Mutational analysis of a minibinder against a bacterial protein

The target is a bacterial dinitrogenase iron-molybdenum cofactor biosynthesis domain-containing protein.

Target sequence: MKIAIPLFGTRISPRFDFSPEIRIITVEDGKVVYQENFPVAHLNLPQRLDQLASNGVNKVICGGIDGFCLNQLGSRGIDVVHNVVGEAEIASDLFMKGRLRPGFCCERRKRSRRFCGWRKGPPWKEDTN

Starting minibinder, 63 residues: SQDDKYELALDIFQGPPSKAENNIKEIIIKRYGVKNDYEVFKAIMTMSDKDFKEIIKEAEKLQ

Backbone model:
């Protein structure tokens, strides 16, 4: 099974189509046996979709995704867990354990964010340091 | 901090932005001369902490 994660750094990109990199993880018997990061900043959307299909990707874990992208992935038999926030490694681990849900917060730090089940105003209003 | 920049990018780009978030977006557009959402996203993720704080302060004055 192959899982693709659009990245920005170590974290899941806020948008599927905005990532400079995509990590493709090969999983066998519930274990990661191979992974590779692919630079994709130079690819347009059709090219990104073709890359996923040509690599045999079965699953995508991503942040925000519009309906067109979601439909295109679905038409290729690719399942999507969307609106996931935080560290890609935590998200992939939860996914392999069958515990990842759309909208999950996979941050290592204890932060109260709206995507972690907390509703609040803009966090940058409090940043004075 | 990188955490705060990631949260801003989530709030602007993962779902519809608030009025305050749109004000921040407009300030970034003017400061960096960028014209599309991808360039705004890149600016947020790569700007200095000093610039980030200045932009937030400027946006607060518009509220």
């Amino acid at each position: 099974m192959k899982i693709a994660i659009p990245l920005f750094g170590t974290r899941i990109s806020p948008r599927f189509d905005f990532s400079p990199e995509i990590r493709i993880i090969t999983v066998e018997d519930g274990k990661v046996v191979y992974q590779e990061n692919f630079p994709v900043a130079h690819l347009n959307l059709p090219q990104r979709l073709d890359q996923l299909a040509s690599n045999g990707v079965n699953k995508v874990i991503c942040g925000g995704i519009d309906g067109f992208c979601l439909n295109q992935l679905g038409s290729r038999g690719i399942d999507v867990v969307h609106n996931v926030v935080g560290e890609a490694e935590i998200a992939s681990d939860l996914f392999m354990k069958g515990r990842l849900r759309p909208g999950f917060c996979c941050e290592r730090r204890k932060r109260s964010r709206r995507f972690c089940g907390w509703r609040k105003g803009p966090p940058w209003k409090e940043d004075t340091n | 901090s990188q955490d705060d920049k990631y949260e801003l990018a989530l709030d602007i780009f993962q779902g519809p932005p608030s009025k305050a978030e749109n004000n921040i977006k407009e300030i970034i557009i003017k400061r960096y001369g960028v014209k599309n959402d991808y360039e705004v996203f890149k600016a947020i993720m790569t700007m200095s902490d000093k610039d980030f704080k200045e932009i937030i302060k400027e946006a607060e004055k518009l509220q």

All structures and effects on binding described here are inferred by computation, and none has been measured.

1. The first variant introduces L8M and F13M into helix 1 of the starting design, which serves as the template. Binder L8 rests against target W124, and binder F13 against target R15 and F18. The predicted effect is negative, and the template is kept. The variant cannot be placed reliably on the target. Flexible methionines may fit these aromatic surfaces less well than leucine and phenylalanine, although the effects of the two mutations cannot be separated.

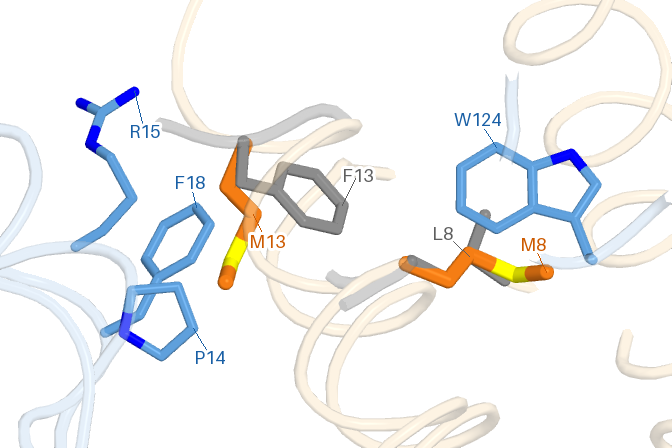
L8M and F13M, laid onto the template's pose near target P14, R15, F18 and W124, with old side chains gray, new ones orange and target residues blue. Each close-up shows one of several predicted models, with close polar atoms joined by dashes; the description keeps to bonds found in a majority of the models.

2. D3E lengthens an acid in helix 1 that forms salt bridges with target R11 and R111, while F41I replaces a ring in helix 3 that meets target F8, P14 and F18. The pair is predicted to diminish binding and is discarded. No dependable arrangement of the complex emerges. Losing a ring among the target's phenylalanines is a plausible cost, but the longer acid could also misalign the salt bridges.

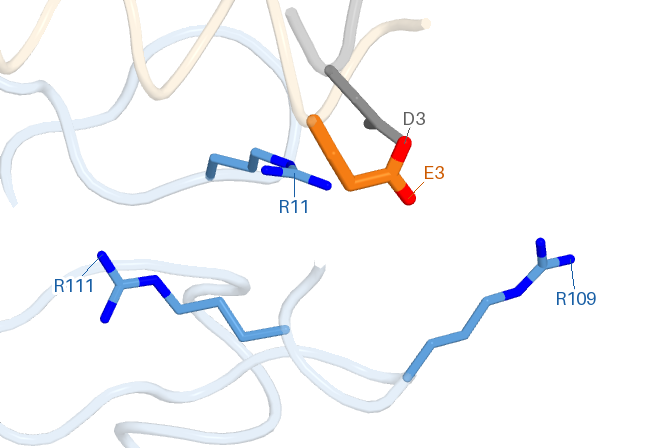
D3E beside target R11, R109 and R111.

3. D3W and E7W put tryptophans in place of two acids in helix 1. D3 pairs with target R11 and R111, and E7 pairs with target R113 while lying near the like charge of target E107. The predicted effect is negative, so both acids stay. The binding geometry becomes uncertain, perhaps because bulky neutral rings cannot replace charge pairing along this arginine-rich surface.

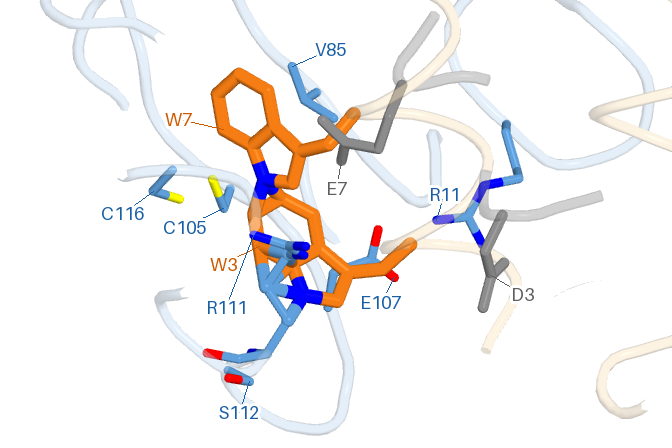
D3W and E7W with nearby target residues, including R11, V85, E107 and R111.

4. A9G and Q14I alter two helix 1 residues at the margin of contact. A9 grazes target P14, and Q14 lightly brushes a patch that includes target G63, G64, N83 and V85. This variant is predicted to diminish binding and is set aside. Its position on the target is unresolved. Glycine may destabilize the helix, or isoleucine may suit the partly polar patch poorly.

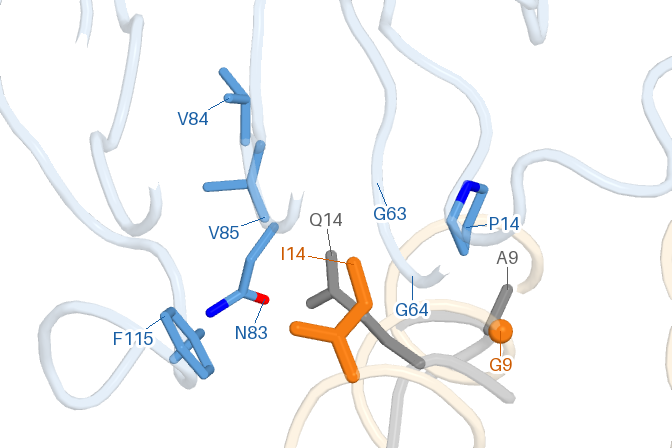
A9G and Q14I near target P14, G63, G64, N83, V85 and F115.

5. D11E in helix 1 and I24R in helix 2 change two residues that both lie against target W124. Predicted binding is essentially unchanged, and the template stands. Neither new side chain keeps a persistent target contact. The binder shifts, its L8 leaving target W124 as its E7 meets target R114, which suggests that some contacts with this tryptophan are dispensable or can be offset.

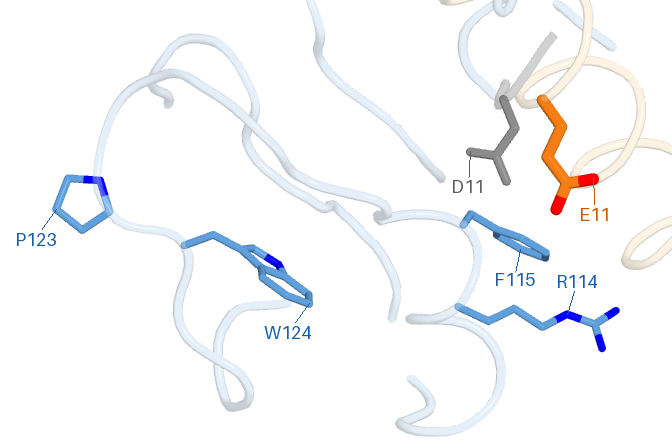
D11E near target R114, F115, P123 and W124.

6. Y6N acts alone in helix 1, where the tyrosine lies against target R11 and P14 and forms hydrogen bonds to the backbone of target I12 and G86. The predicted effect is negative, and Y6 is retained. The model finds no trustworthy placement for the variant. Asparagine can form hydrogen bonds, but it is probably too short to reach the same backbone groups, and it has no ring to cover the proline.

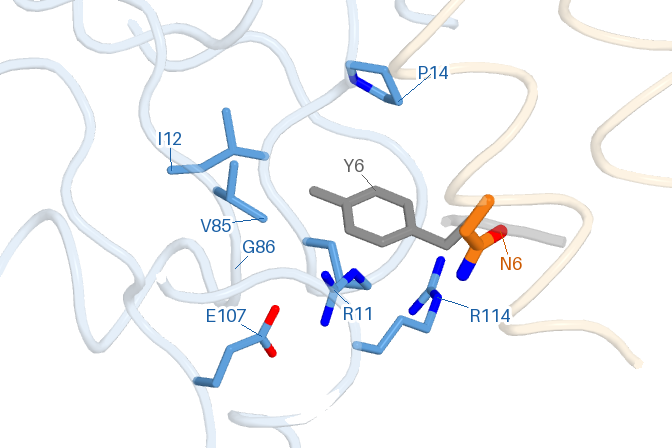
Y6N among target R11, I12, P14, V85 and G86.

7. Y6V is combined with L8F, also in helix 1. The first mutation removes the tyrosine that bonds to target I12 and G86, and the second enlarges a leucine adjoining target W124. Together they are predicted to diminish binding, and neither is adopted. The complex is again poorly defined. Valine lacks both the ring and the hydroxyl, so the result agrees with a need for tyrosine, though L8F may contribute.

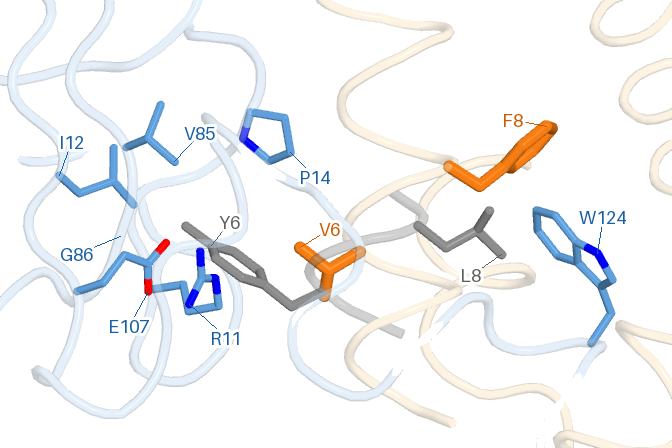
Y6V and L8F with target R11, I12, P14, G86 and W124.

8. D4E extends a helix 1 acid that forms a salt bridge with target R113, and E21K reverses the charge of a helix 2 residue touching target W124. The predicted effect is neutral, leaving the template as it is. In a shifted pose, E4 meets target W118, while K21 has no lasting partner. Binder Y6 reaches target F8 and binder M45 reaches target P20, but binder L10 loses target F115. These gains and losses may roughly cancel.

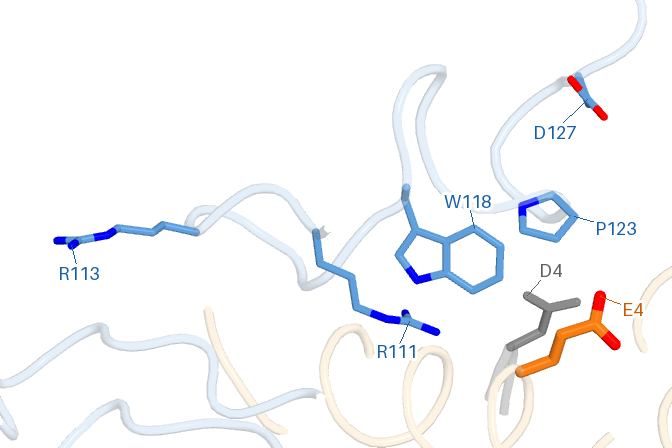
D4E near target R111, R113, W118 and P123.

9. Y38K replaces a helix 3 tyrosine that leans on target F18. The mutation is predicted to boost binding, and this variant becomes the template. K38 still touches F18, presumably through its hydrocarbon stem, although its charge lies near target R48. The binder moves so that its Y6 and A9 meet target F8 and its M45 meets target P20, while its L8, I24 and I56 release target W124. Better seating against F8 and P20 may outweigh the repulsion, but similar gains accompany a neutral result in variant 8, so the explanation is incomplete.

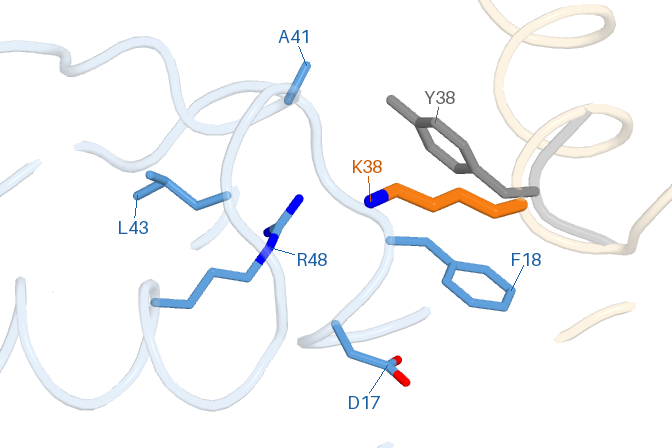
Y38K beside target D17, F18, A41, L43 and R48.

10. M45A shortens a helix 3 side chain that spans target F8 and P20. Little change in binding is predicted, and the template keeps its methionine. A45 holds the F8 contact but loses P20. Elsewhere, binder D4 and L8 reach target W124, and binder E7 reaches target P122. A long side chain thus appears unnecessary at position 45.

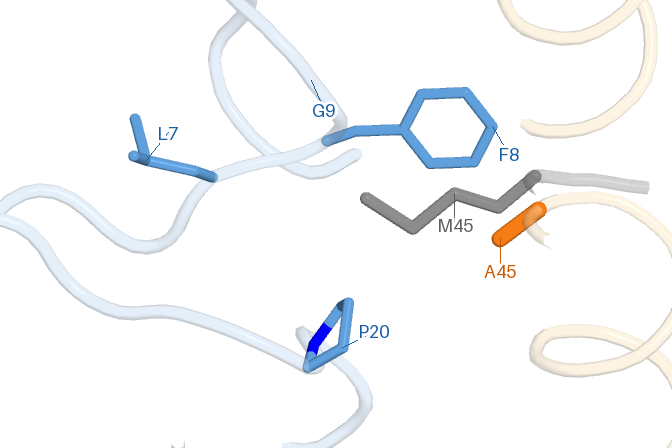
M45A near target L7, F8, G9 and P20.

11. Q2E and I12L both fall in helix 1, where Q2 only skims target R11 and I12 makes no consistent target contact. The predicted effect is positive, and both mutations enter the template. E2 and L12 remain as peripheral as their predecessors, but binder D4 gains target P123, and binder E7 gains target P122 and W124. Direct contacts of the mutated residues do not explain the improvement. Added negative charge near a basic surface could help, as could leucine's greater preference for helices.

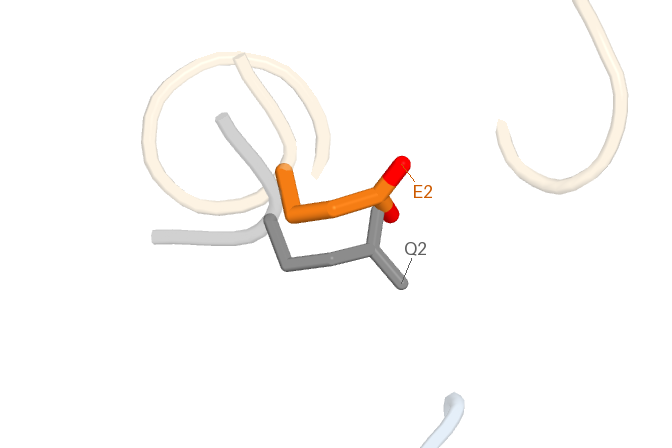
Q2E on the binder, with no target residue close enough to be drawn.

12. Y6L in helix 1 is paired with I24L in helix 2. In the current template, Y6 contacts target F8, R11, P14, V85 and G86 and keeps its backbone hydrogen bonds, while I24 touches target W124. The predicted effect is strongly negative, and the variant is rejected. No credible docking remains. Position 24 tolerates arginine in variant 5, whereas every variant lacking Y6 fares worse, so the lost tyrosine is the likelier cause, although this pair does not isolate it.

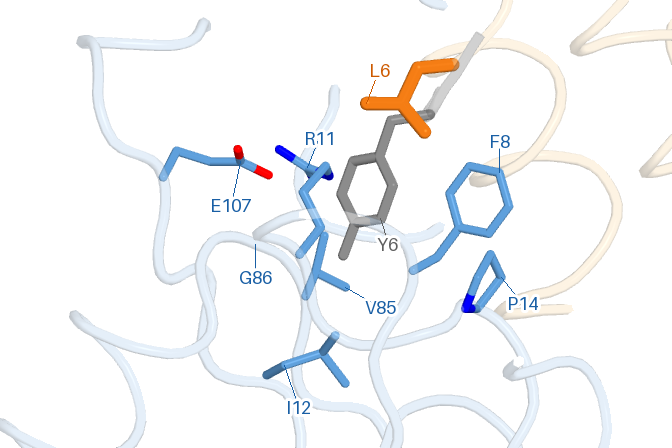
Y6L among target F8, R11, I12, P14, V85 and G86.

13. K38Y returns tyrosine to helix 3, replacing the lysine that lies against target F18 and near target R48. The reversion is predicted to diminish binding, so K38 stays. Y38 keeps the F18 contact and forms a hydrogen bond to R48, yet binder Q14 loses contact with target G63 and G64. The local chemistry looks favorable and does not account for the result. Taken with variant 9, this suggests that residue 38 influences how the whole binder sits.

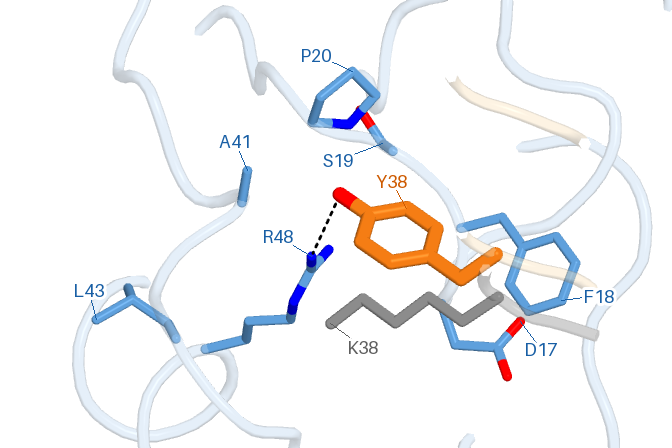
K38Y with target F18, P20, A41, L43 and R48.

14. L8V trims a helix 1 leucine that touches target W124 in this template, and E60Y replaces a helix 4 acid in faint contact with target P123 and W124. The combination is predicted to diminish binding sharply and is dropped. Y60 settles against target P122 and W124, while V8 only grazes P123. As the pose changes, binder E7 loses those same P122 and W124 contacts, and binder Y6 loses target V85. The new ring may compete with helix 1 for this surface, and valine may also weaken that helix.

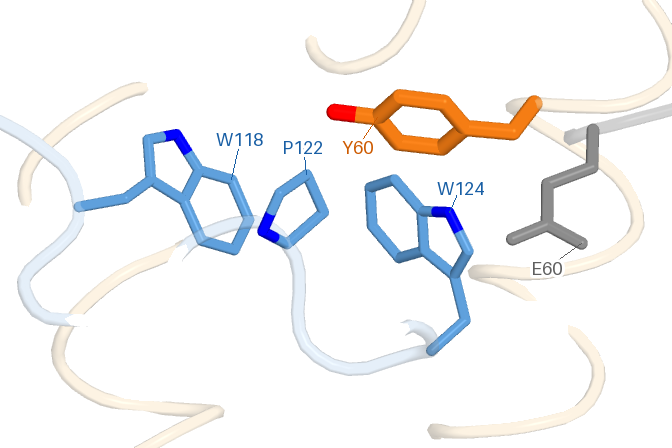
E60Y near target W118, P122 and W124, with the old binder laid onto the new pose.

15. P16R changes a proline in the loop after helix 1 that has no regular contact with the target. The predicted effect is positive, and the mutation is carried forward. R16 likewise finds no stable partner. Binder D3 gains target F115, and salt bridges form from binder D4 to target R114 and from binder E7 to target K125. In exchange, binder D4, E7 and D11 lose target P123, W124 and R114, respectively. The benefit seems indirect, perhaps arising from a less constrained loop that lets helix 1 adjust.

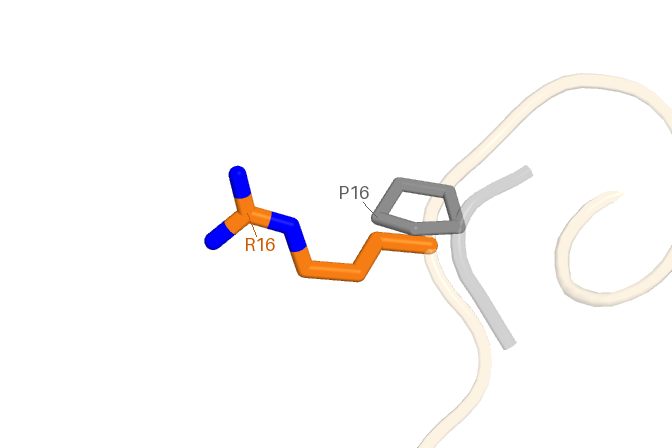
P16R on the binder, with no target residue near enough to appear.

16. K42V and M45A lie about a turn apart in helix 3. K42 has no sustained target contact, whereas M45 covers target F8 and P20. The pair is predicted to boost binding and joins the template. V42 nestles against target P20 and A41, and A45 touches both F8 and P20. Binder K38 gains hydrogen bonds to the backbone of target A41 and L43, binder F41 takes over target R15 from binder F13, and binder Q14 loses target G63 and N83. Because M45A alone is neutral on an earlier template, the valine or the combination probably supplies the gain, possibly by letting helix 3 approach more closely.

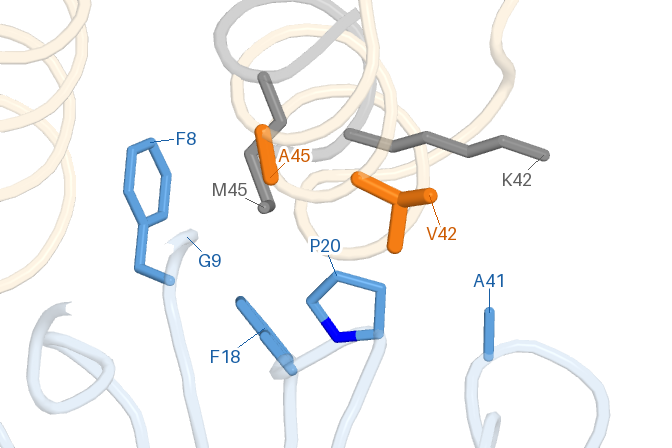
K42V and M45A beside target F8, G9, F18, P20 and A41.

Variant 16 is the best design overall. It carries Q2E, I12L, P16R, Y38K, K42V and M45A, its interface is modelled with confidence, and its predicted binding is far better than that of the starting design.

Final sequence: SEDDKYELALDLFQGRPSKAENNIKEIIIKRYGVKNDKEVFVAIATMSDKDFKEIIKEAEKLQ

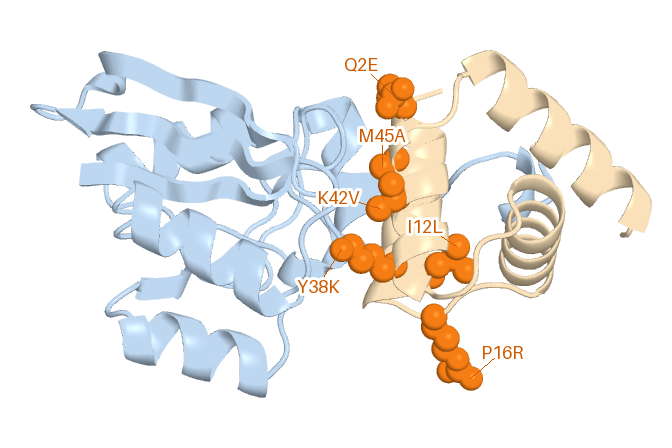
The final complex, with the target pale blue, the binder pale orange and the side chains that differ from the start shown as orange spheres.

Against this target, the predictions favor a binder that covers the hydrophobic surface formed by target F8, P14, F18 and P20. The clearest preference is for tyrosine at binder position 6, whose ring and hydroxyl can combine packing with hydrogen bonds to the target backbone. Binder L10, F13 and F41 extend the nonpolar contact, although L10 is untested and the phenylalanines are changed only alongside other residues. On helix 3, lysine is preferred to tyrosine at position 38, and compact nonpolar residues work well together at 42 and 45.

Around this core, the favored design pairs acids at binder positions 3, 4, 7 and 11 with target R11, R111, R114 and K125. Binder L8, I24 and I56 lie against target W124, though these contacts come and go, and every variant replacing L8 fares worse in company with another mutation. The predictions also favor R16 and the pair E2 and L12, despite their scant direct contact. They argue against replacing Y6 and, less certainly because the mutations come in pairs, against exchanging the helix 1 acids for bulky rings, putting glycine or β-branched residues into that helix, or adding an aromatic residue at position 60.